Side-chain replacements in a minibinder against a Zunongwangia STAS/SEC14 domain-containing protein

The target is a STAS/SEC14 domain-containing protein from Zunongwangia.

Target sequence: MRLSDSKYIDQVIEIIDYDFGIYYFLDDIIVSEMHEGITFNWACAEKVIADAKRILGEDCRPHYISNRIHEYYTVSQDWLKFFNNRYFLKSFSVITSHPSGMMNLIFERMFYRRKIFQVASIHEAFQHIKELQQEKTN

Starting minibinder, 68 residues: SKEKDILREKLKDGFRDLKDFHDKFPEEKKLAKKIKKSLLELARAVFPDDKEYNDLVKEVDEMGLLIN

A model of the two together, with the target as the first chain:
């Protein structure tokens, strides 16, 4: 299920269809849907970061949802570059029931310094973020 | 080193995730073997010394995490 087919499409500020994937920018939330067969690396990430700063603010620290509809590959060690550049995500959630999406998750967990949450659906991803937001206000 | 100890534990967690993958998707034998190969290649990159590498692989195997 794509984000555009969900009720959450109404919250989207901007959609960018990169060569490597579709990105949905919401208030304090980014959702990605990678294209089939691409390799996501730091060069891809730099383009998204630049656009996130433009859309969400220079110092944005969004929640991130990776909606893994298609098989694709990541250069998972490039997460180290993310941290070395002092970028920050409030949370990182992965929607996958496909074996390839779980393969990426295995390697990403090795390089990402914080927790990566696996959720079963778009709705669960947004509910998880809502819970995290409520915990911070308490 | 402290860095190598952290990476060693992360590699062990990777093999635990591989076992869970293999159990969850038993029909994906080719993909499970590809993940195994990639984890072993990463382990070799982290531990180029034969003794350190072989000790890790032996430990992973003794834990039942080195799928066939």
């Amino acid at each position: 299920m794509r984000l555009s087919d969900s009720k959450y499409i109404d919250q989207v500020i901007e959609i960018i269809d990169y060569d490597f994937g579709i990105y949905y920018f919401l208030d304090d939330i980014i959702v990605s849907e990678m294209h089939e067969g691409i390799t996501f690396n730091w060069a891809c990430a730099e383009k998204v970061i630049a656009d996130a700063k433009r859309i969400l603010g220079e110092d944005c620290r969004p929640h991130y949802i990776s909606n893994r509809i298609h098989e694709y590959y990541t250069v998972s060690q490039d997460w180290l570059k993310f941290f070395n550049n002092r970028y920050f995500l409030k949370s990182f959630s992965v929607i996958t029931s496909h074996p390839s999406g779980m393969m990426n998750l295995i390697f990403e967990r090795m390089f990402y310094r914080r927790k990566i949450f696996q959720v079963a659906s778009i709705h669960e991803a947004f509910q998880h973020i809502k819970e995290l937001q409520q915990e911070k206000t308490n | 080193s402290k860095e190598k100890d952290i990476l060693r534990e992360k590699l062990k967690d990777g093999f635990r995730d591989l076992k869970d993958f293999h159990d969850k998707f038993p029909e994906e034998k080719k993909l499970a073997k590809k993940i195994k190969k990639s984890l072993l290649e990463l382990a070799r990159a982290v531990f180029p010394d034969d003794k350190e590498y072989n000790d890790l692989v032996k430990e992973v195997d003794e834990m039942g995490l080195l799928i066939n």

All structures and binding effects described here are computed predictions, and none has been measured.

Step 1 makes the replacements L11->E/L42->K in the binder's first and second helices, and the result is expected to be a weaker binder than the starting design. Both put a charge where a leucine was, which could cost hydrophobic packing. Neither design can be placed reliably on the target, however, so contacts offer no explanation. The starting design remains the current lead.

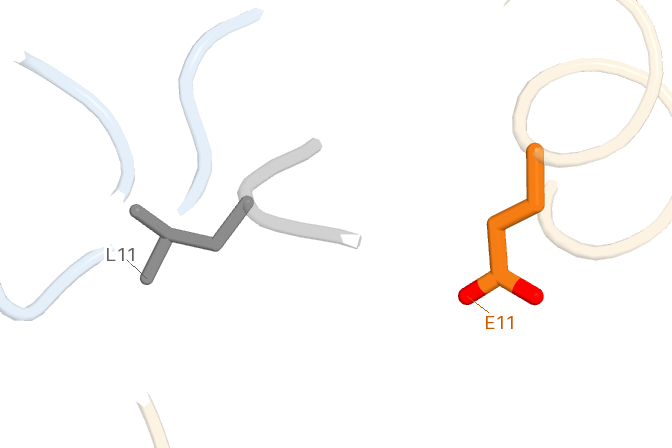
L11->E, with the old binder laid onto the new pose, the old side chain gray and the new one orange; target residues, blue in close-ups, are too distant to be drawn here. Dashes in these pictures mark polar contacts in a single prediction; the discussion ignores those that don't recur across predictions.

Step 2, L11->Y/K24->W, is predicted to diminish binding. The pair brings large aromatic rings into the binder's first helix, one in place of a leucine and one in place of a flexible, charged lysine. The binding mode is uncertain before and after, and neither replacement can be singled out.

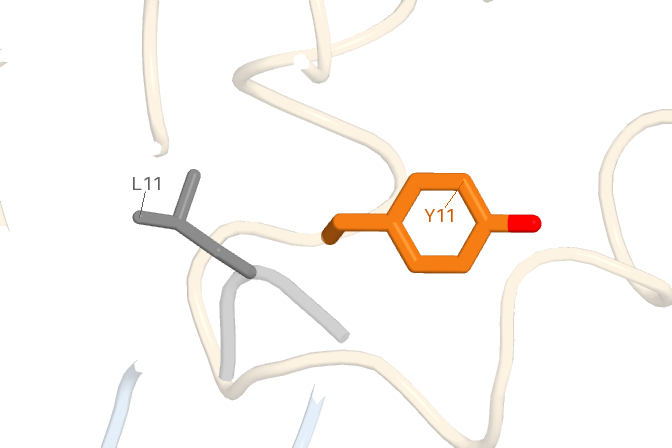
L11->Y, with the old binder laid onto the new pose and no target residue near enough to show.

In step 3, E28->M changes the loop after the binder's first helix, and the modelled interface deteriorates. Methionine keeps a long side chain but gives up the negative charge. With no dependable position for either design on the target, the cause stays open.

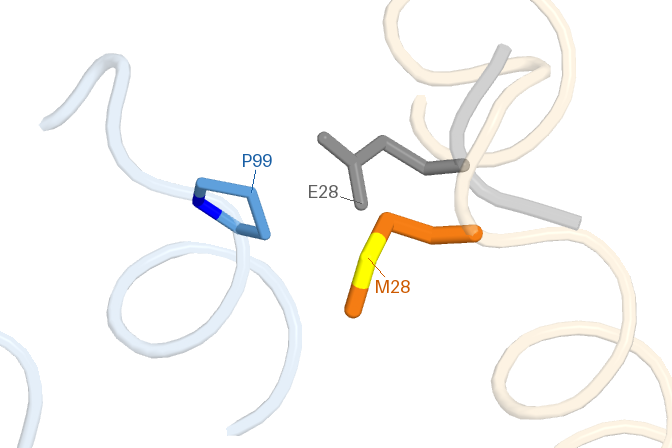
E28->M, shown with target P99.

Step 4 tries V60->I in the binder's third helix, which is predicted to boost binding. The complex now has a defined arrangement, yet I60 makes no consistent contact with the target, so direct contacts do not explain the gain. The extra methylene group may improve packing within the binder and so steady the helices that face the target. I60 is carried forward in the current lead.

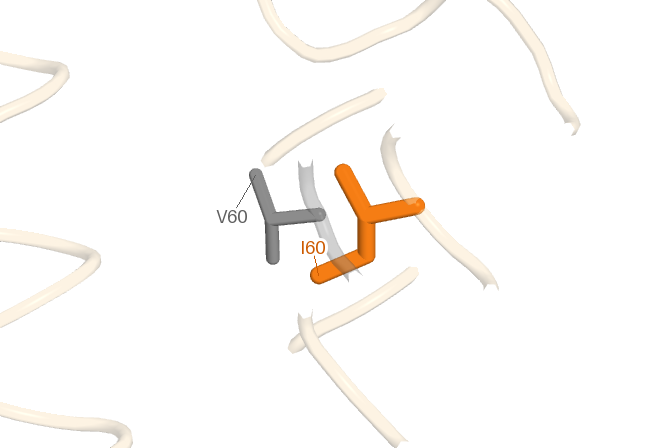
V60->I, with no target residue within drawing distance.

With L56->F in step 5, the design is expected to be a weaker binder than the current lead. L56, also in the binder's third helix, has no lasting contact with the target, and with phenylalanine there the binding mode becomes uncertain. Any effect is probably indirect, perhaps from a rigid ring fitting poorly among the binder's own side chains.

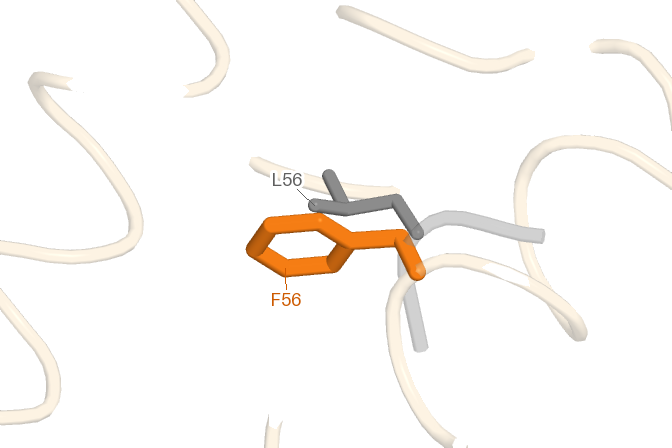
L56->F, with no target residue close enough to appear.

Step 6 introduces D17->P into the binder's first helix, and the modelled interface deteriorates sharply. In the current lead, D17 rests against target I106 and forms a salt bridge with target R109, whereas the variant has no reliable placement. Proline cannot pair with arginine, and it also lacks the backbone NH that a helix uses for hydrogen bonding, so a distorted helix may add to the loss of charge.

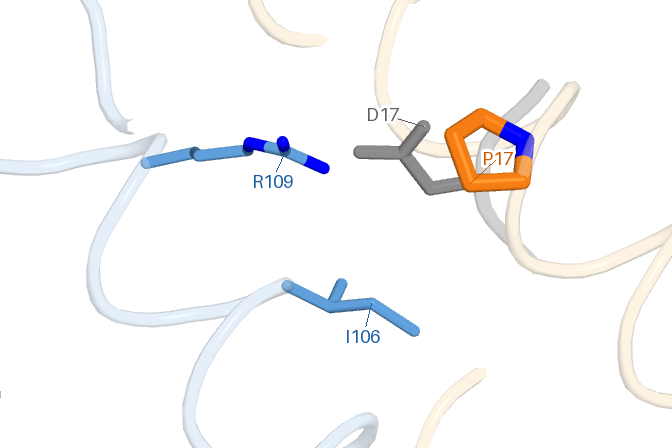
D17->P with target I106 and R109, the variant laid onto the earlier design's pose.

Step 7 combines K10->I/I60->L and is predicted to diminish binding greatly. K10, in the binder's first helix, donates a hydrogen bond to the backbone of target R109, which an isoleucine side chain cannot do. Leucine at binder position 60 changes the branching of a residue with no steady hold on the target. The variant's docking is unresolved, and either replacement could be responsible.

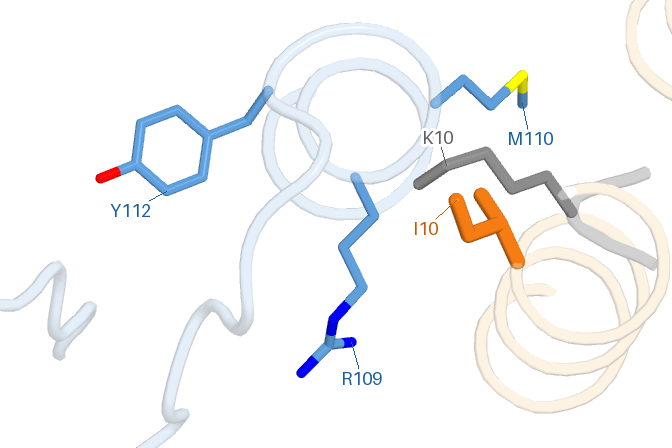
K10->I, shown with target R109, M110 and Y112.

L42->A, in step 8, gives what is expected to be a much weaker binder. L42 in the binder's second helix lies against target M110, and the alanine variant no longer settles into a clear position. Methionine offers a pliable, nonpolar surface that suits leucine, and a lone methyl group is probably too short to cover it.

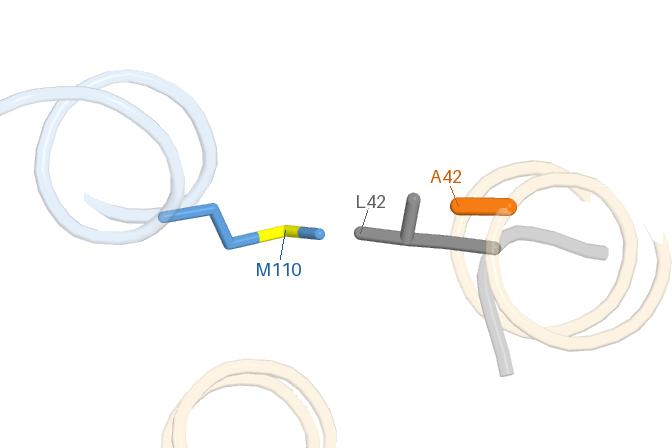
L42->A, shown with target M110.

Step 9 tests K24->W on its own, and the modelled interface deteriorates. Binder K24, at the end of the first helix, leans on target M102, while the tryptophan variant cannot be positioned with confidence. A nonpolar neighbour does not guarantee room for a large ring, and the slender, flexible lysine may simply fit this spot better.

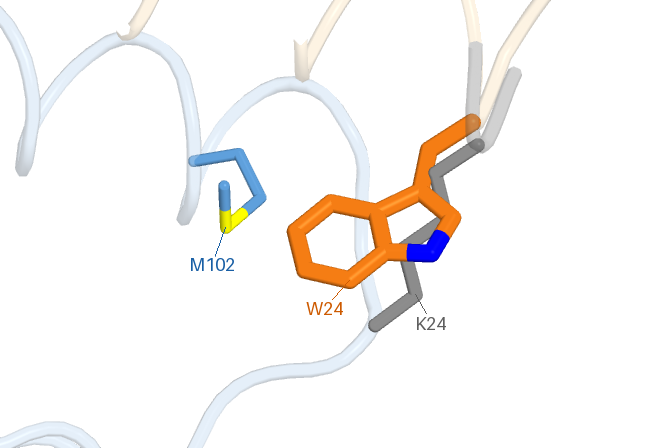
K24->W, shown with target M102.

In step 10, K10->N is predicted to diminish binding. The lysine's hydrogen bond to the backbone of target R109 gives way to an ill-defined complex. Asparagine can donate hydrogen bonds too, but it is shorter and neutral, which suggests that this binder position needs reach or positive charge as well as polarity.

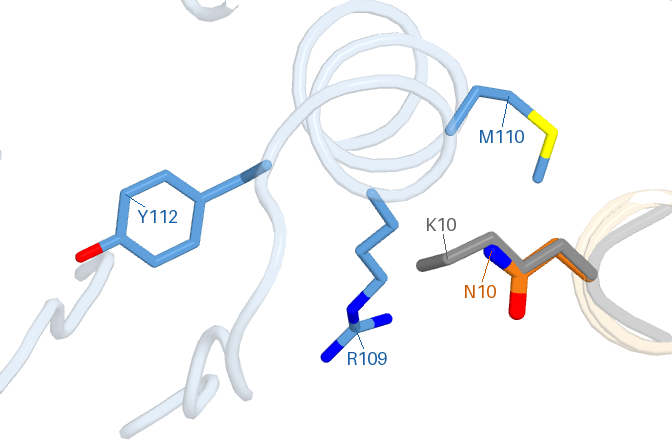
K10->N with target R109, M110 and Y112, the variant laid onto the earlier design's pose.

Step 11 makes the replacement D17->L, and the design is expected to be a far weaker binder. Leucine is comfortable in a helix and could in principle keep the contact with target I106, but it cannot form the salt bridge to target R109. No clear binding mode emerges. Since a helix-friendly residue fares badly just as proline does, the carboxylate is probably what matters here.

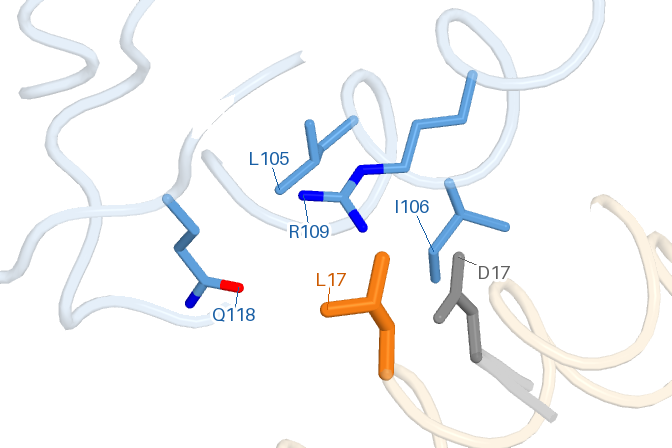
D17->L, shown with target L105, I106, R109 and Q118.

Step 12 places S38->Y in the binder's second helix, and the modelled interface improves greatly. The serine touches target F107, while the tyrosine lies against both F107 and F111. Next to it, binder L39 shifts its contact from target F107 to M110. A broad aromatic ring plausibly covers these phenylalanines much better than a small polar side chain can. Y38 joins I60 in the current lead.

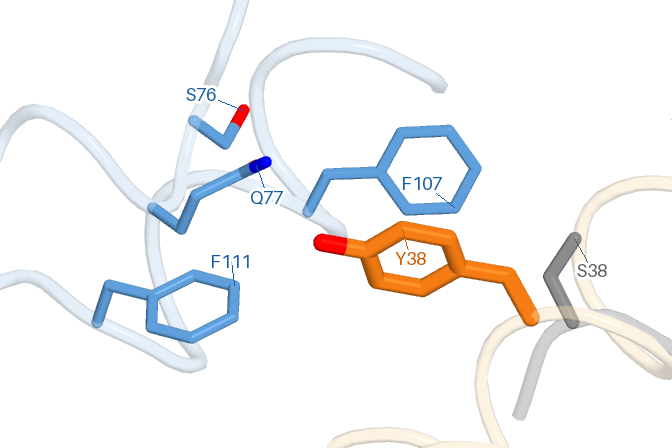
S38->Y, shown with target S76, Q77, F107 and F111.

F21->Y/E28->F, in step 13, is predicted to diminish binding substantially. In the current lead, F21 of the first helix sits against target P99 and M102, and E28 in the following loop also meets P99. The variant's placement is unreliable. An added hydroxyl may be unwelcome on this nonpolar patch, or a ring in the loop may crowd it, but the pair does not separate these possibilities.

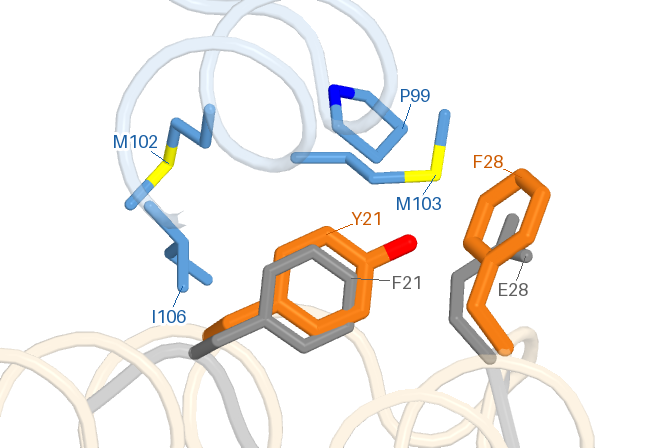
F21->Y/E28->F, shown with target P99, M102, M103 and I106.

Step 14 pairs D17->Y/K34->Q, and the result is expected to be a much weaker binder. Tyrosine removes the charge that binder D17 presents to target R109 and adds bulk beside target I106. K34, in the binder's second helix, only grazes target M103 and F107. The variant yields no trustworthy contacts, but the earlier single replacements of D17 make the lost salt bridge the likelier cause.

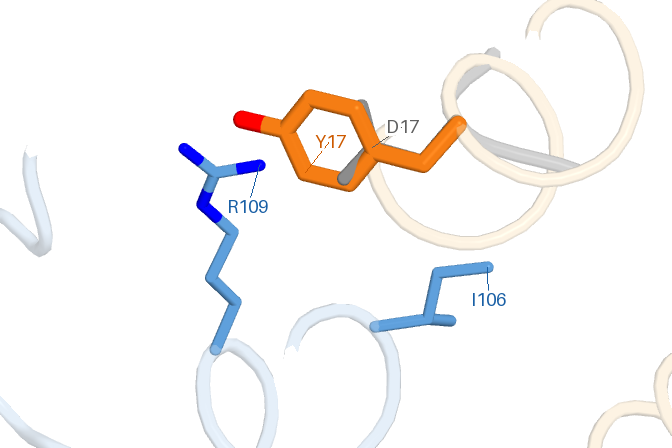
D17->Y, shown with target I106 and R109.

In step 15, D20->E/L31->Y is predicted to boost binding. D20 in the binder's first helix has no persistent target contact, whereas the longer E20 reaches target M102 and hydrogen bonds to target Q118. In the second helix, Y31 keeps the leucine's contacts with target P99 and M103, extends them to H98 and S100, and forms a hydrogen bond with target E71. Binder K24 also trades its contact with target M102 for a hydrogen bond to target T96.

Both replacements seem to keep much of the old side chain's character while reaching polar partners around the nonpolar patch, although their separate contributions are unknown. E20 and Y31 are both carried forward in the current lead.

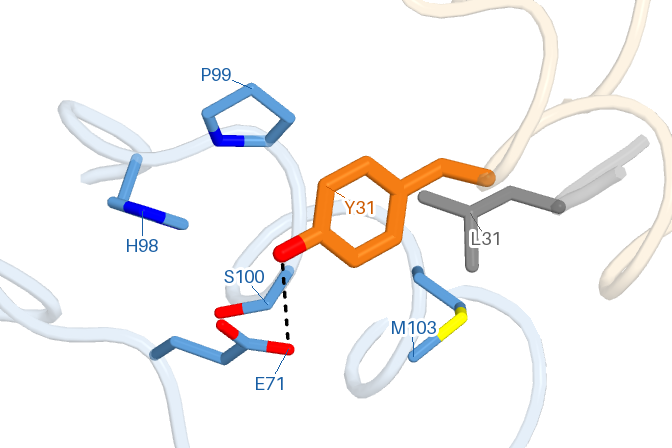
L31->Y, shown with target E71, H98, P99, S100 and M103.

With K10->M/F25->Y in step 16, the modelled interface deteriorates severely. In the current lead, K10 hydrogen bonds to the backbone of target R109 and Y112, and the loop residue F25 rests on target P99 and M102. Methionine approaches lysine in length but has no side-chain donor, while tyrosine brings a hydroxyl to a nonpolar contact. Either could account for the loss, and the variant has no well-defined position from which to judge.

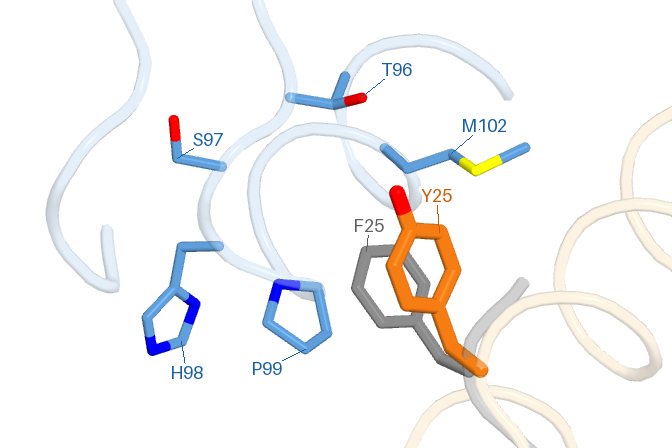
F25->Y with target T96, S97, H98, P99 and M102, the variant laid onto the earlier design's pose.

Step 17, D17->T/L39->I, is predicted to diminish binding by a large margin. Threonine is small and polar but lacks the charge with which binder D17 pairs with target R109. Isoleucine alters the shape of the second-helix side chain that meets target M110. Both new residues branch close to the backbone, which helices tend to disfavor. The binding mode becomes unclear, and the loss fits the other D17 variants, though I39 may contribute.

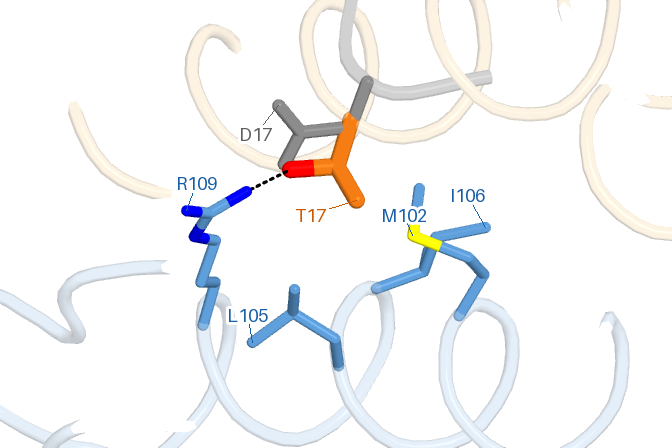
D17->T, shown with target M102, L105, I106 and R109.

The best design overall is the one from step 15, carrying D20->E/L31->Y/S38->Y/V60->I. It is expected to be a far stronger binder than the starting design, and its interface is modelled with confidence.

Final sequence: SKEKDILREKLKDGFRDLKEFHDKFPEEKKYAKKIKKYLLELARAVFPDDKEYNDLVKEIDEMGLLIN

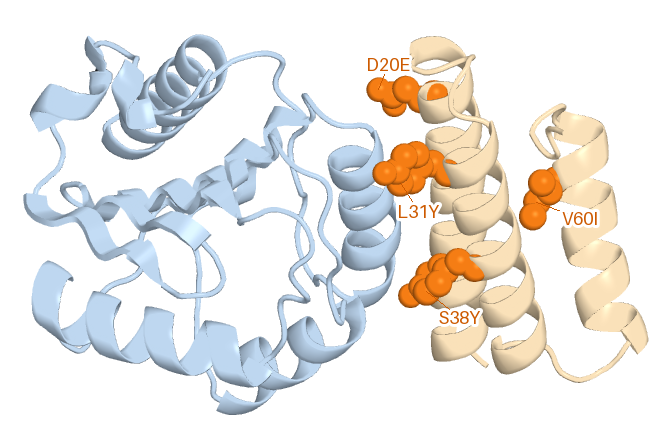
The whole final complex, with the target pale blue, the binder pale orange and the side chains that differ from the start shown as orange spheres.

Against this target, the predictions favor a binder that covers the nonpolar helical surface formed by target P99, M102, M103, I106, F107 and M110. Binder F21 and F25 set aromatic rings against target P99 and M102, with binder E28 also touching P99. Along the binder's second helix, K34 meets target M103, I35 meets M103, I106 and F107, and L39 and L42 meet M110. A large aromatic residue is favored over serine at binder position 38, where tyrosine contacts target F107 in the final model. Isoleucine is favored over valine at position 60, apparently for indirect reasons.

Around that surface, the predictions favor polar side chains with the charge and reach to find a partner. These are an aspartate at binder position 17 for target R109, a lysine at 10 for the backbone of target R109 and Y112, and a lysine at 24 for target T96. Glutamate at 20 and tyrosine at 31, tested only together, reach target Q118 and E71 respectively. The changes to avoid are neutral residues at binder positions 10 and 17, shortening L42 to alanine, and large rings at 24 or 56. Tyrosine at 21 or 25 also calls for caution, although each is tested only alongside another replacement.